# Substitutions in an antibody Fv modelled against an AlpA family regulator

The target was an AlpA family transcriptional regulator from Pseudomonadota.

Target sequence: MHPNSNPQSRDHLIDIKTVCATLCRSRASLYRDIQRGEFPKPIKLGNSSRWRMSDLNKIIDPDFPKAA

Starting Fv, with its heavy chain (HC) and light chain (LC) each numbered sequentially: VH: EVQLVESGAEVKKPGSSVKVSCKASGDSFSRRIYSWVRQAPGQGLEWMGGILPILGSTNYAQKFQGRVTITADESTSTAYMELSSLRSEDTAVYYCARVATRYTGPGTFDAVIGVWGQGTTVTVSS VL: QSALTQPASVSGSLGQSVTISCTGSSSDIGGSNLVSWYQQHPGKAPNLMIYDSNRVLGVSNRFSGSKSGNTASLTISGLQAEDEADYYCSSSLSLLGWVFGGGTKLTVL

Here is the predicted structure of the unmutated complex.
């Protein structure tokens, strides 16, 4: 288990349930986008599909108000 | 510097539809989230729904499900909200809003509304 | 009805402090959901002031936010006349799922 402060912890693997919930998509619609090249392909671990957090940067451009 | 410019005021009859546009300046339109929030006279803010244009992902508040359609045109950087079967209770100011996001961990985001349009007044009367 | 409960109005005298509460369910407020606060002057669009305990750059340090259990709070110290406005809390349930409080009218006496 790695400490939370190293660069690798920022690029966590997330599962399909989390991706679908985050983007308000069904599994079917997400895989359709993958087949069309409109969403990043997963990393396959047997029957499990995982995405890097950095793959979501291709979909949502982060932009957040600066704090005082 | 991002601005959201909405279409002009509308006067509509009950039973008709209205479609409000929201043109975003700047870049990254397709990769930003746009919401619609309305405010009836003297009332509070009410979230209606939103869209992520690059995926066409939409979600709607239950109250408006079946009456609201939110779309986006990436070529013109414009989001649209169409509300059908209008009633007098739909008289309100309709704001488009851009959601600002940041990642905070595996599959988690912070989100706030960072930019608001000027509002579009829709009046529904006979 | 709003999923988040705010008092309909609060008032305070110039120079004093007021606190506006925002109460929801554990899933709306009590979890890790970000709570944000918006100020709205008459005839204008809302403006983001606070997210959780952070002030947006340019917002007076008289404004502060906090959360305890299922209640978020906006505190305005050193009340000034221009603070008279409507204040809304909001929780982001997802990127495409939001709830607002019913709003609080602040009157400066």
């Amino acid at each position: 288990m790695h400490p939370n402060s190293n660069p690798q912890s920022r690029d966590h693997l997330i599962d399909i349930k989390t991706v679908c919930a985050t983007l308000c998509r069904s599994r079917a619609s997400l895989y359709r986008d993958i087949q069309r090249g409109e969403f990043p392909k997963p990393i396959k671990l047997g029957n499990s599909s995982r995405w890097r957090m950095s793959d979501l940067n291709k979909i949502i451009d982060p932009d957040f108000p600066k704090a005082a | 510097e991002v601005q959201l410019v909405e279409s002009g005021a509308e006067v509509k009859k009950p039973g008709s539809s209205v479609k409000v546009s929201c043109k975003a300046s700047g870049d990254s339109f397709s990769r930003r989230i746009y919401s619609w929030v309305r405010q009836a006279p003297g009332q509070g803010l009410e979230w209606m729904g939103g869209i992520l244009p690059i995926l066409g992902s939409t979600n709607y508040a239950q109250k408006f499900q079946g009456r609201v359609t939110i779309t986006a045109d990436e070529s013109t950087s414009t989001a649209y909200m169409e509300l059908s079967s209008l009633r007098s209770e739909d008289t309100a100011v309709y704001y488009c809003a851009r959601v600002a996001t940041r990642y905070t961990g595996p599959g988690t985001f912070d989100a706030v509304i960072g930019v608001w349009g000027q509002g579009t007044t829709v009046t529904v009367s006979s | 009805q709003s999923a988040l409960t705010q008092p309909a109005s609060v008032s305070g005298s110039l120079g004093q402090s007021v606190t506006i509460s925002c109460t929801g369910s554990s899933s709306d407020i009590g979890g890790s959901n970000l709570v944000s606060w918006y100020q709205q002057h008459p005839g204008k669009a809302p403006n983001l002031m606070i997210y959780d305990s952070n002030r947006v750059l340019g917002v007076s340090n008289r404004f502060s936010g906090s959360k305890s259990g299922n209640t978020a709070s906006l505190t305005i110290s050193g009340l000034q006349a221009e603070d008279e406005a409507d204040y809304y809390c909001s929780s982001s349930l997802s990127l495409l799922g939001w709830v607002f409080g019913g709003g609080t009218k602040l009157t400066v006496l």

All structures and binding outcomes were predicted by computer, and none was measured.

## Design 1

HC Pro106→Ser/LC Leu96→Phe was predicted to boost binding and became the template. LC Leu96 had reached only target Cys24, whereas the larger phenylalanine also covered target Leu23, plausibly burying more nonpolar surface. HC Ser106 gave up most of the proline's contact with target His12, and the HC Gly107 backbone lost its hydrogen bond to target Thr22. The gain could not be assigned to either substitution alone.

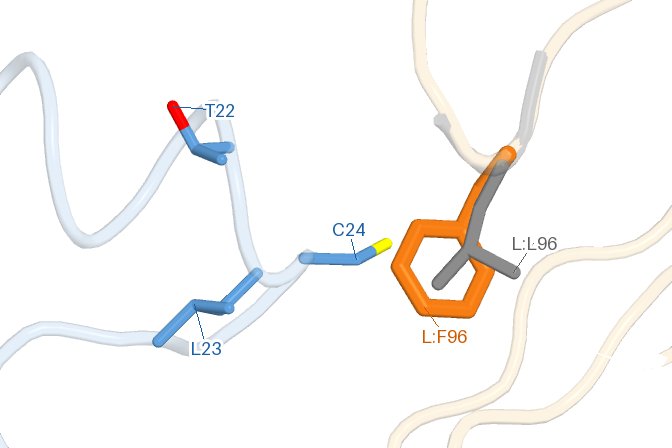
LC Leu96→Phe is shown with the old side chain in gray, the new one in orange, and target Thr22, Leu23 and Cys24 in blue. Here and below, any dashes link polar atoms that lie close in one sampled model; a bond that most other predictions lack is treated as absent in the text.

## Design 2

HC Ala111→Ile/LC Asn54→Met underperformed the template in silico and was dropped. Neither more hydrophobic side chain found a new partner: HC residue 111 still only grazed target Phe64, and LC residue 54 still lay against target Ala67. Elsewhere, the LC gained contacts with target Thr22 and Ala68, but HC Leu55 parted from target Leu23, a possible source of the decline.

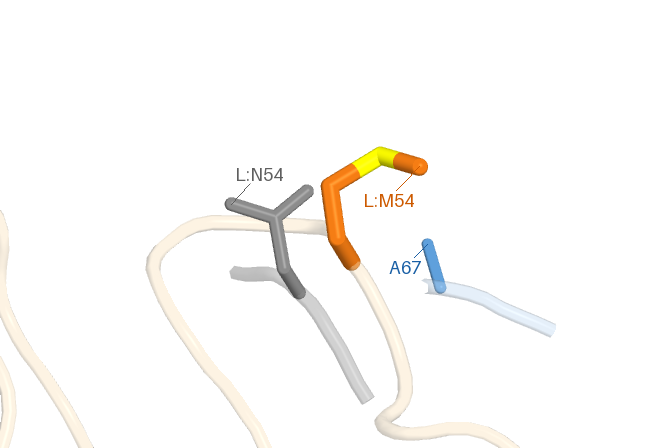
LC Asn54→Met is shown beside target Ala67.

## Design 3

HC Thr101→His/Tyr103→Ile/Ser106→Arg/Phe109→Val was predicted to be deleterious, and the template was kept. HC Ile103 still touched target Met53 but lacked the tyrosine's hydrogen bonds to that residue's backbone and to target Asn57. HC Phe109 had spanned target Thr22, Met53, Leu56 and Ile60, of which the short valine reached only Thr22. HC His101 added contact with target Pro62, while HC Arg106 found no stable partner. The losses at HC positions 103 and 109 offered a likely explanation.

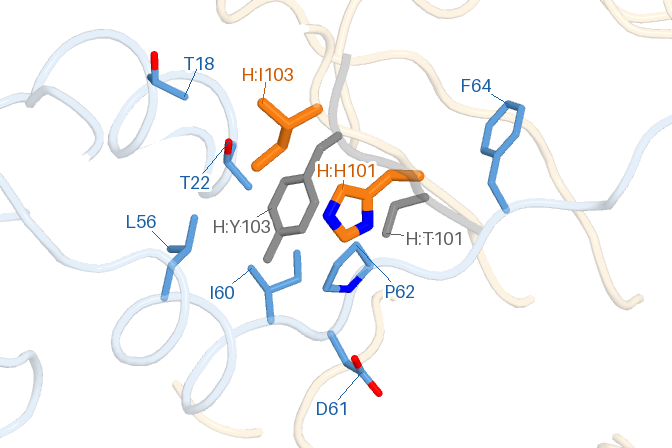
HC Tyr103→Ile/Thr101→His is shown with target Thr18, Thr22, Leu56, Ile60, Asp61, Pro62 and Phe64, with the old binder superposed on the new pose.

## Design 4

HC Arg102→Trp/LC Leu57→Trp was predicted to be neutral and was not adopted. HC Trp102 contacted target Pro65 as well as Phe64, but HC Asp110, HC Val112 and LC Tyr51 lost touch with Phe64, suggesting that contacts had merely been traded. LC Trp57 kept the main-chain hydrogen bond to target Lys66 while losing the leucine's contact with target Ala68.

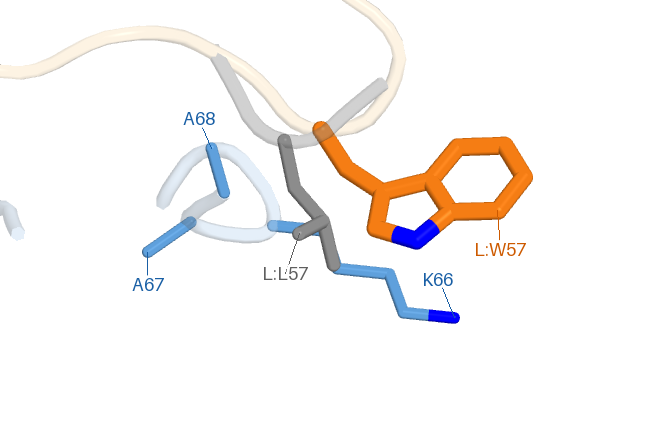
LC Leu57→Trp is shown alongside target Lys66, Ala67 and Ala68.

## Design 5

HC Gly107→His was predicted to be harmless but of no benefit, so the template stood. Histidine rested against target His12 and Ile14, which glycine had only brushed. Meanwhile, HC Tyr103 lost its packing and hydrogen bond with target Asn57, perhaps cancelling that gain.

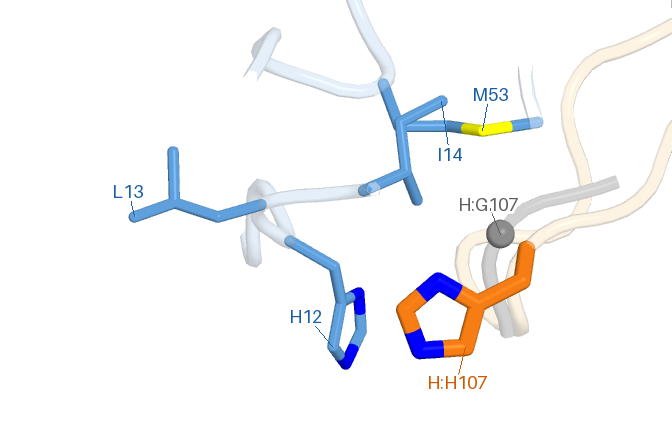
HC Gly107→His is shown with target His12, Leu13, Ile14 and Met53.

## Design 6

With HC Leu55→Tyr/HC Thr108→Phe/LC Arg55→Met/LC Phe96→Arg, the Fv was far less likely to bind, by the model, and the design was discarded. No reliable pose emerged, so the new contacts were unknown. In the template, HC Leu55 had fitted against target Leu23, Arg25 and Ile59, and LC Phe96 against target Leu23 and Cys24. Extra bulk or charge may have disrupted this largely nonpolar patch, although the other substitutions could also have contributed.

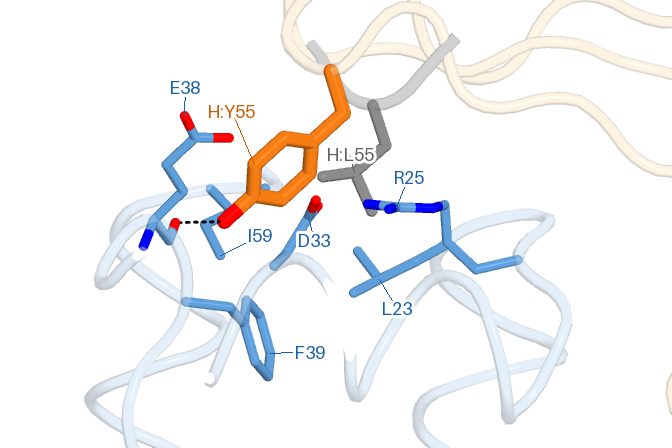
HC Leu55→Tyr is shown among target Leu23, Arg25, Asp33, Glu38, Phe39 and Ile59.

## Design 7

HC Thr101→Val was predicted to diminish binding sharply and was rejected. Threonine had lain against target Ile60 and formed a backbone-to-backbone hydrogen bond with target Asp63. With valine, that packing disappeared and the bond moved to target Asp61. HC Ser28 and Arg31 also lost contacts along this target segment. Because valine replaces only a hydroxyl with a methyl, the hydroxyl may have helped keep the loop in register.

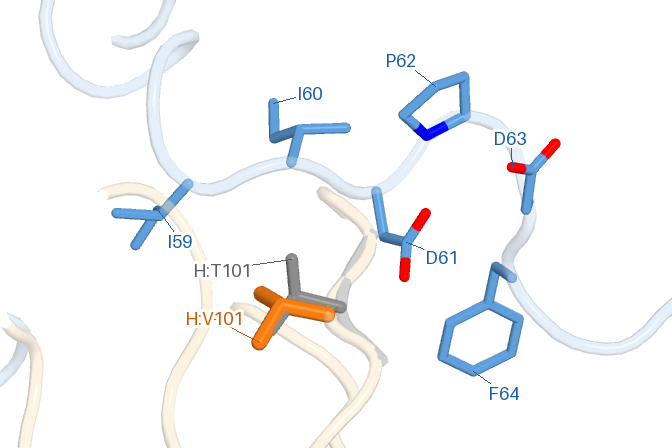
HC Thr101→Val is shown along the target segment from Ile59 to Phe64.

## Design 8

HC Arg31→Asn/Thr101→Ile/Ser106→Gly/Phe109→Trp was predicted to be very harmful, leaving the template unchanged. The model could not place this Fv on the target with confidence. Possible causes included removal of the salt bridge from HC Arg31 to target Asp61 and crowding of the site that had held HC Phe109. Isoleucine also lacked the HC Thr101 hydroxyl, as valine had in design 7.

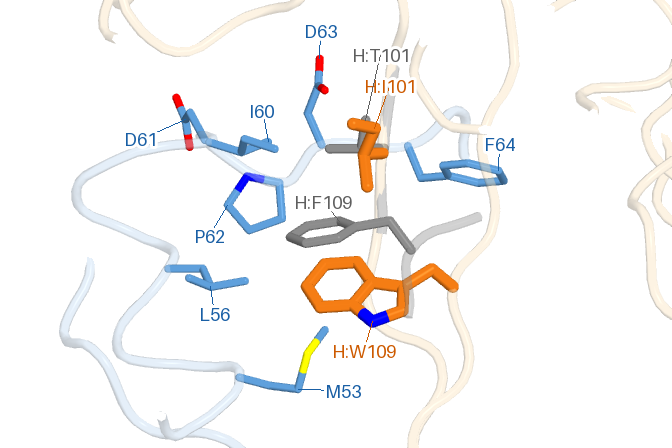
HC Phe109→Trp/Thr101→Ile is overlaid on the earlier design's pose, near target Met53, Leu56 and Ile60 through Phe64.

## Design 9

HC Tyr103→Arg/LC Phe96→Leu underperformed in silico and was set aside. HC Arg103 retained packing with target Met53, but lost the tyrosine's hydrogen bonds and its contacts with target Asn57 and Pro62. Restoring LC Leu96 gave up target Leu23. Both substitutions thinned the interface, and either could have been responsible.

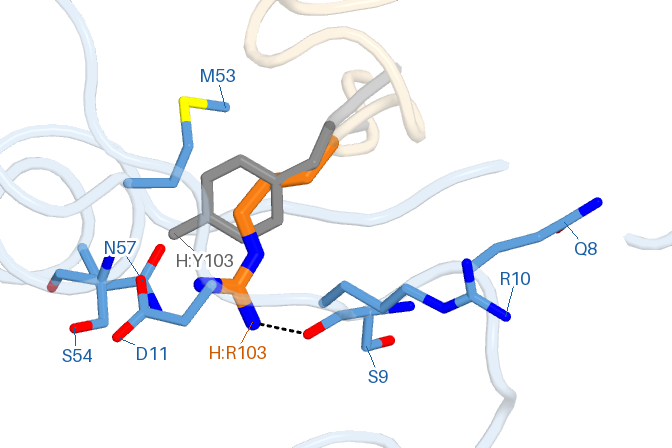
HC Tyr103→Arg is shown with target Gln8 through Asp11, Met53, Ser54 and Asn57.

## Design 10

HC Tyr103→Glu was predicted to boost binding greatly and became the template. Glutamate kept the packing with target Met53 and a hydrogen bond to target Asn57, while relinquishing target Pro62 and the bond to the Met53 backbone. Elsewhere, HC Arg31 gained a hydrogen bond to the target Lys58 backbone, and HC Ser57 and LC Arg55 settled against target Cys24 and Ala68, respectively. A slimmer polar side chain may have let the Fv seat better, but the local contacts did not explain so large a gain.

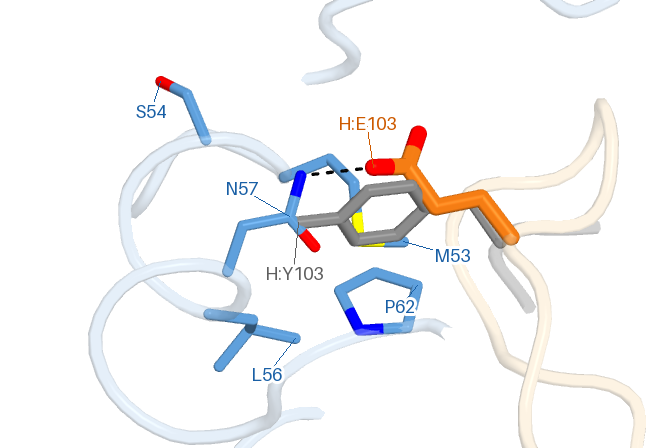
HC Tyr103→Glu is shown with target Met53, Ser54, Leu56, Asn57 and Pro62.

## Design 11

HC Arg32→Lys/HC Gly107→Lys/HC Phe109→Tyr/LC Leu57→Ser outperformed the template in silico and replaced it. HC Tyr109 preserved the ring's packing and added hydrogen bonds to target Asn57 and to the backbone of target Leu56 and Asn57. Neighbouring HC Thr108 gained contact with target Ile14 and a hydrogen bond to target Thr22.

HC Lys32 maintained the salt bridges to target Asp61 and Asp63, LC Ser57 kept the main-chain bond to target Lys66, and HC Lys107 only skimmed target His12. The tyrosine hydroxyl was thus a plausible source of the gain, although no design isolated it.

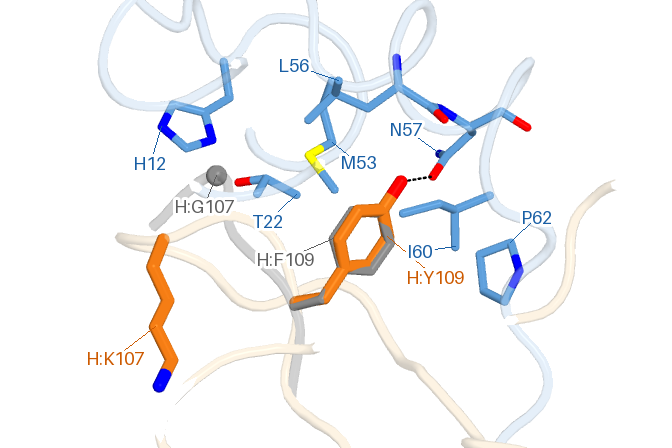
HC Phe109→Tyr/Gly107→Lys is shown with target His12, Thr22, Met53, Leu56, Asn57, Ile60 and Pro62.

## Design 12

HC Glu103→Tyr/HC Lys107→Gly/HC Ala111→Gly/LC Phe96→Lys was predicted to be strongly deleterious and was not retained. HC Tyr103 touched target His12 and Met53 without bonding to target Asn57. LC Lys96 left target Leu23 and Cys24 for Ala21, consistent with a charge being poorly suited to that patch. The glycines, like their predecessors, made only marginal contact. Reversing the substitution of design 10 probably accounted for part of the loss.

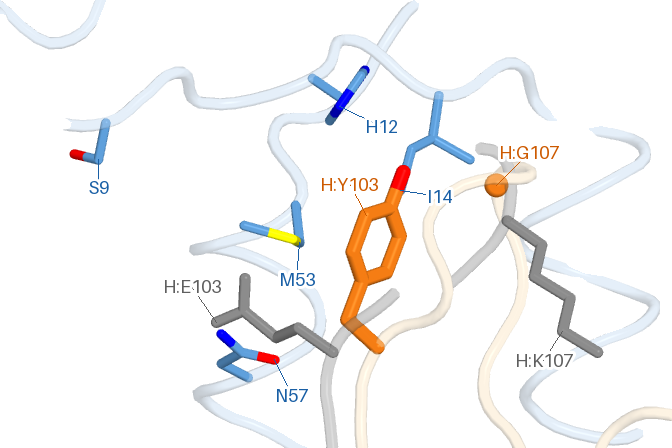
HC Glu103→Tyr/Lys107→Gly is shown near target Ser9, His12, Ile14, Met53 and Asn57.

## Design 13

HC Arg102→Tyr/Glu103→Thr/Ser106→Phe/Tyr109→Ser made the Fv much less likely to bind, by the model, and the template was kept. The pose shifted, and HC Ser109 held none of the tyrosine's contacts. HC Thr103 moved to target Pro62, Phe64 and Pro65, bonding to target Asn57 only through its own backbone. HC Phe106 met target Met53, and HC Tyr102 stayed on target Phe64. The new contacts apparently could not compensate for the missing ring at HC position 109, though the causes were not separated.

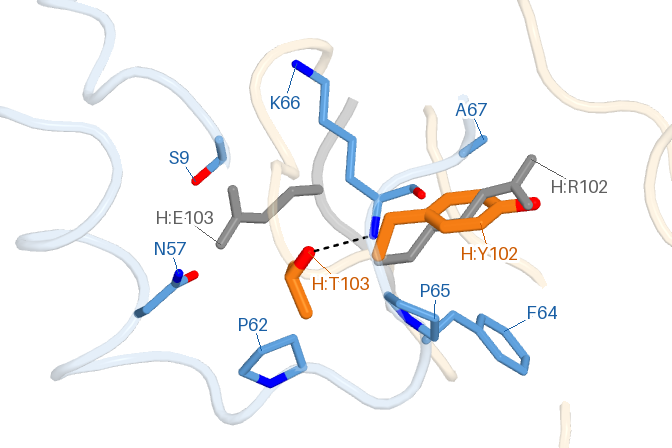
HC Glu103→Thr/Arg102→Tyr is shown with target Ser9, Asn57, Pro62 and Phe64 through Ala67.

## Design 14

For HC Glu103→Ser/LC Arg55→Ile, the predicted effect was neutral, and the template remained. Serine reproduced the glutamate's packing with target Met53 and hydrogen bond to target Asn57, suggesting that negative charge was not essential there. LC Ile55 lost packing with target Ala68 but preserved the main-chain hydrogen bond to it.

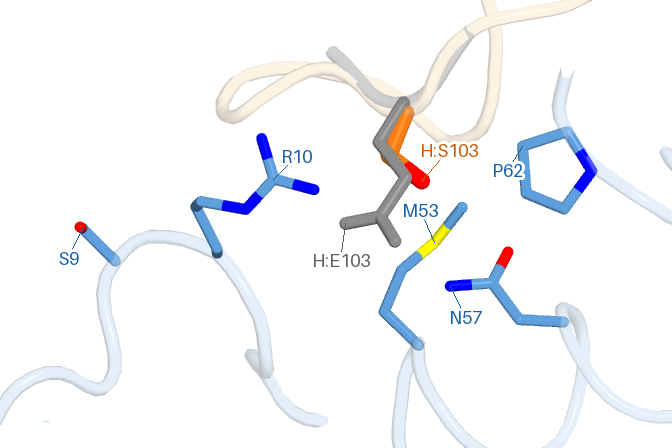
HC Glu103→Ser is shown with target Ser9, Arg10, Met53, Asn57 and Pro62.

## Design 15

HC Asn59→Ile/Gly105→Asn was predicted to diminish binding and was dropped. HC residue 59 stayed against target Cys24, and HC Asn105 made only glancing contact with target Arg10 and His12. Elsewhere, HC Leu55 lost target Asp33, while LC Asn54 regained target Ala67. These small changes did not clearly explain the result.

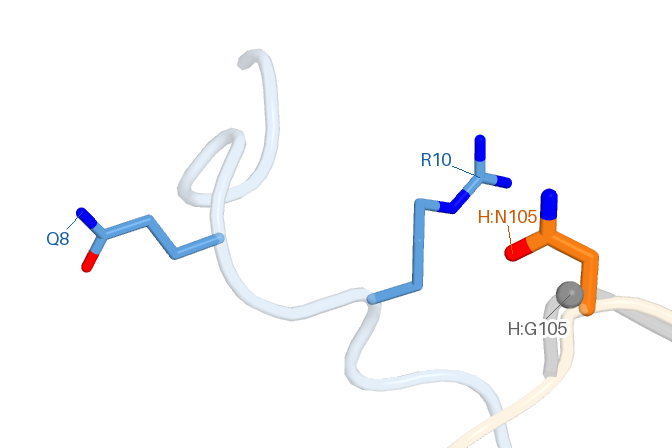
HC Gly105→Asn is shown near target Gln8 and Arg10.

## Design 16

HC Ser28→His left predicted binding essentially unchanged and was not carried forward. Histidine still lay against target Asp61 but lacked the serine's hydrogen bond. That bond may have been dispensable because HC Arg31 and Lys32 also engaged the same aspartate.

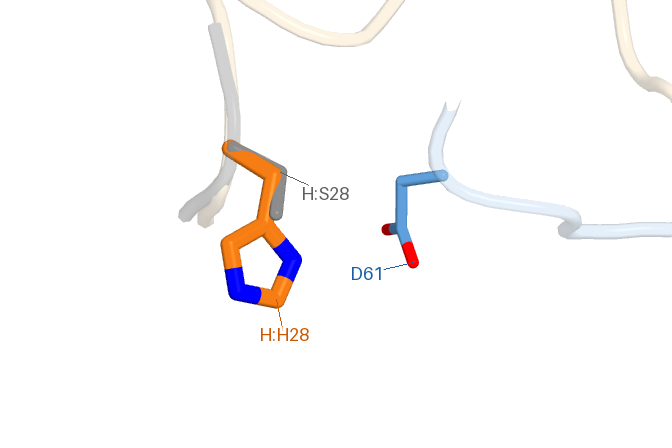
HC Ser28→His is shown beside target Asp61.

## Final design and target preferences

Design 11 was the best overall, with a confidently modelled interface, and it far outperformed the starting Fv in silico. It carried HC Arg32→Lys/Tyr103→Glu/Pro106→Ser/Gly107→Lys/Phe109→Tyr and LC Leu57→Ser/Leu96→Phe.

Final sequence: VH: EVQLVESGAEVKKPGSSVKVSCKASGDSFSRKIYSWVRQAPGQGLEWMGGILPILGSTNYAQKFQGRVTITADESTSTAYMELSSLRSEDTAVYYCARVATRETGSKTYDAVIGVWGQGTTVTVSS VL: QSALTQPASVSGSLGQSVTISCTGSSSDIGGSNLVSWYQQHPGKAPNLMIYDSNRVSGVSNRFSGSKSGNTASLTISGLQAEDEADYYCSSSLSLFGWVFGGGTKLTVL

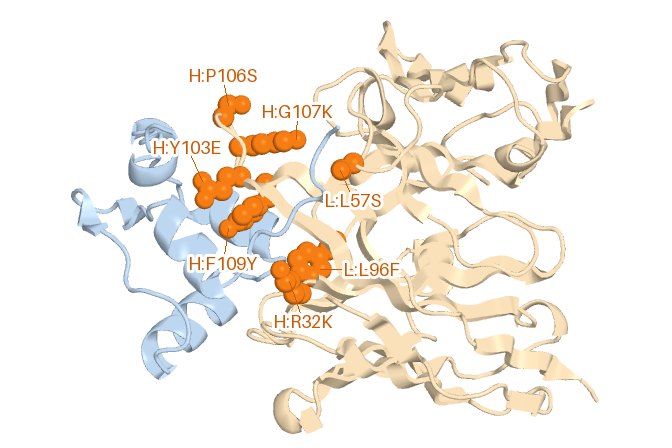
The whole final complex is shown with the target in pale blue, the binder in pale orange, and side chains that differ from the start as orange spheres.

In the third HC binding loop, the predictions favored threonine at 101, with its backbone paired to target Asp63. At HC 103 they favored a polar side chain smaller than tyrosine that hydrogen-bonded to target Asn57, as glutamate and serine did. The preferred designs had a ring at HC 109 against target Thr22, Met53, Leu56 and Ile60, where tyrosine also supplied hydrogen bonds.

Around this core, the favored designs kept basic residues at HC 31 and 32 near target Asp61 and Asp63, and nonpolar HC Leu55 and LC Phe96 beside target Leu23. LC 55 and 57 held the target's tail largely through backbone bonds and tolerated other side chains, as did HC 28, 102 and 107.

The predictions argued most directly against valine at HC 101 and tyrosine at HC 103. Evidence from combined substitutions also disfavored small residues at HC 109, positive charge at LC 96, and isoleucine or arginine at HC 103. Extra aromatic bulk at the tolerant positions brought no predicted benefit.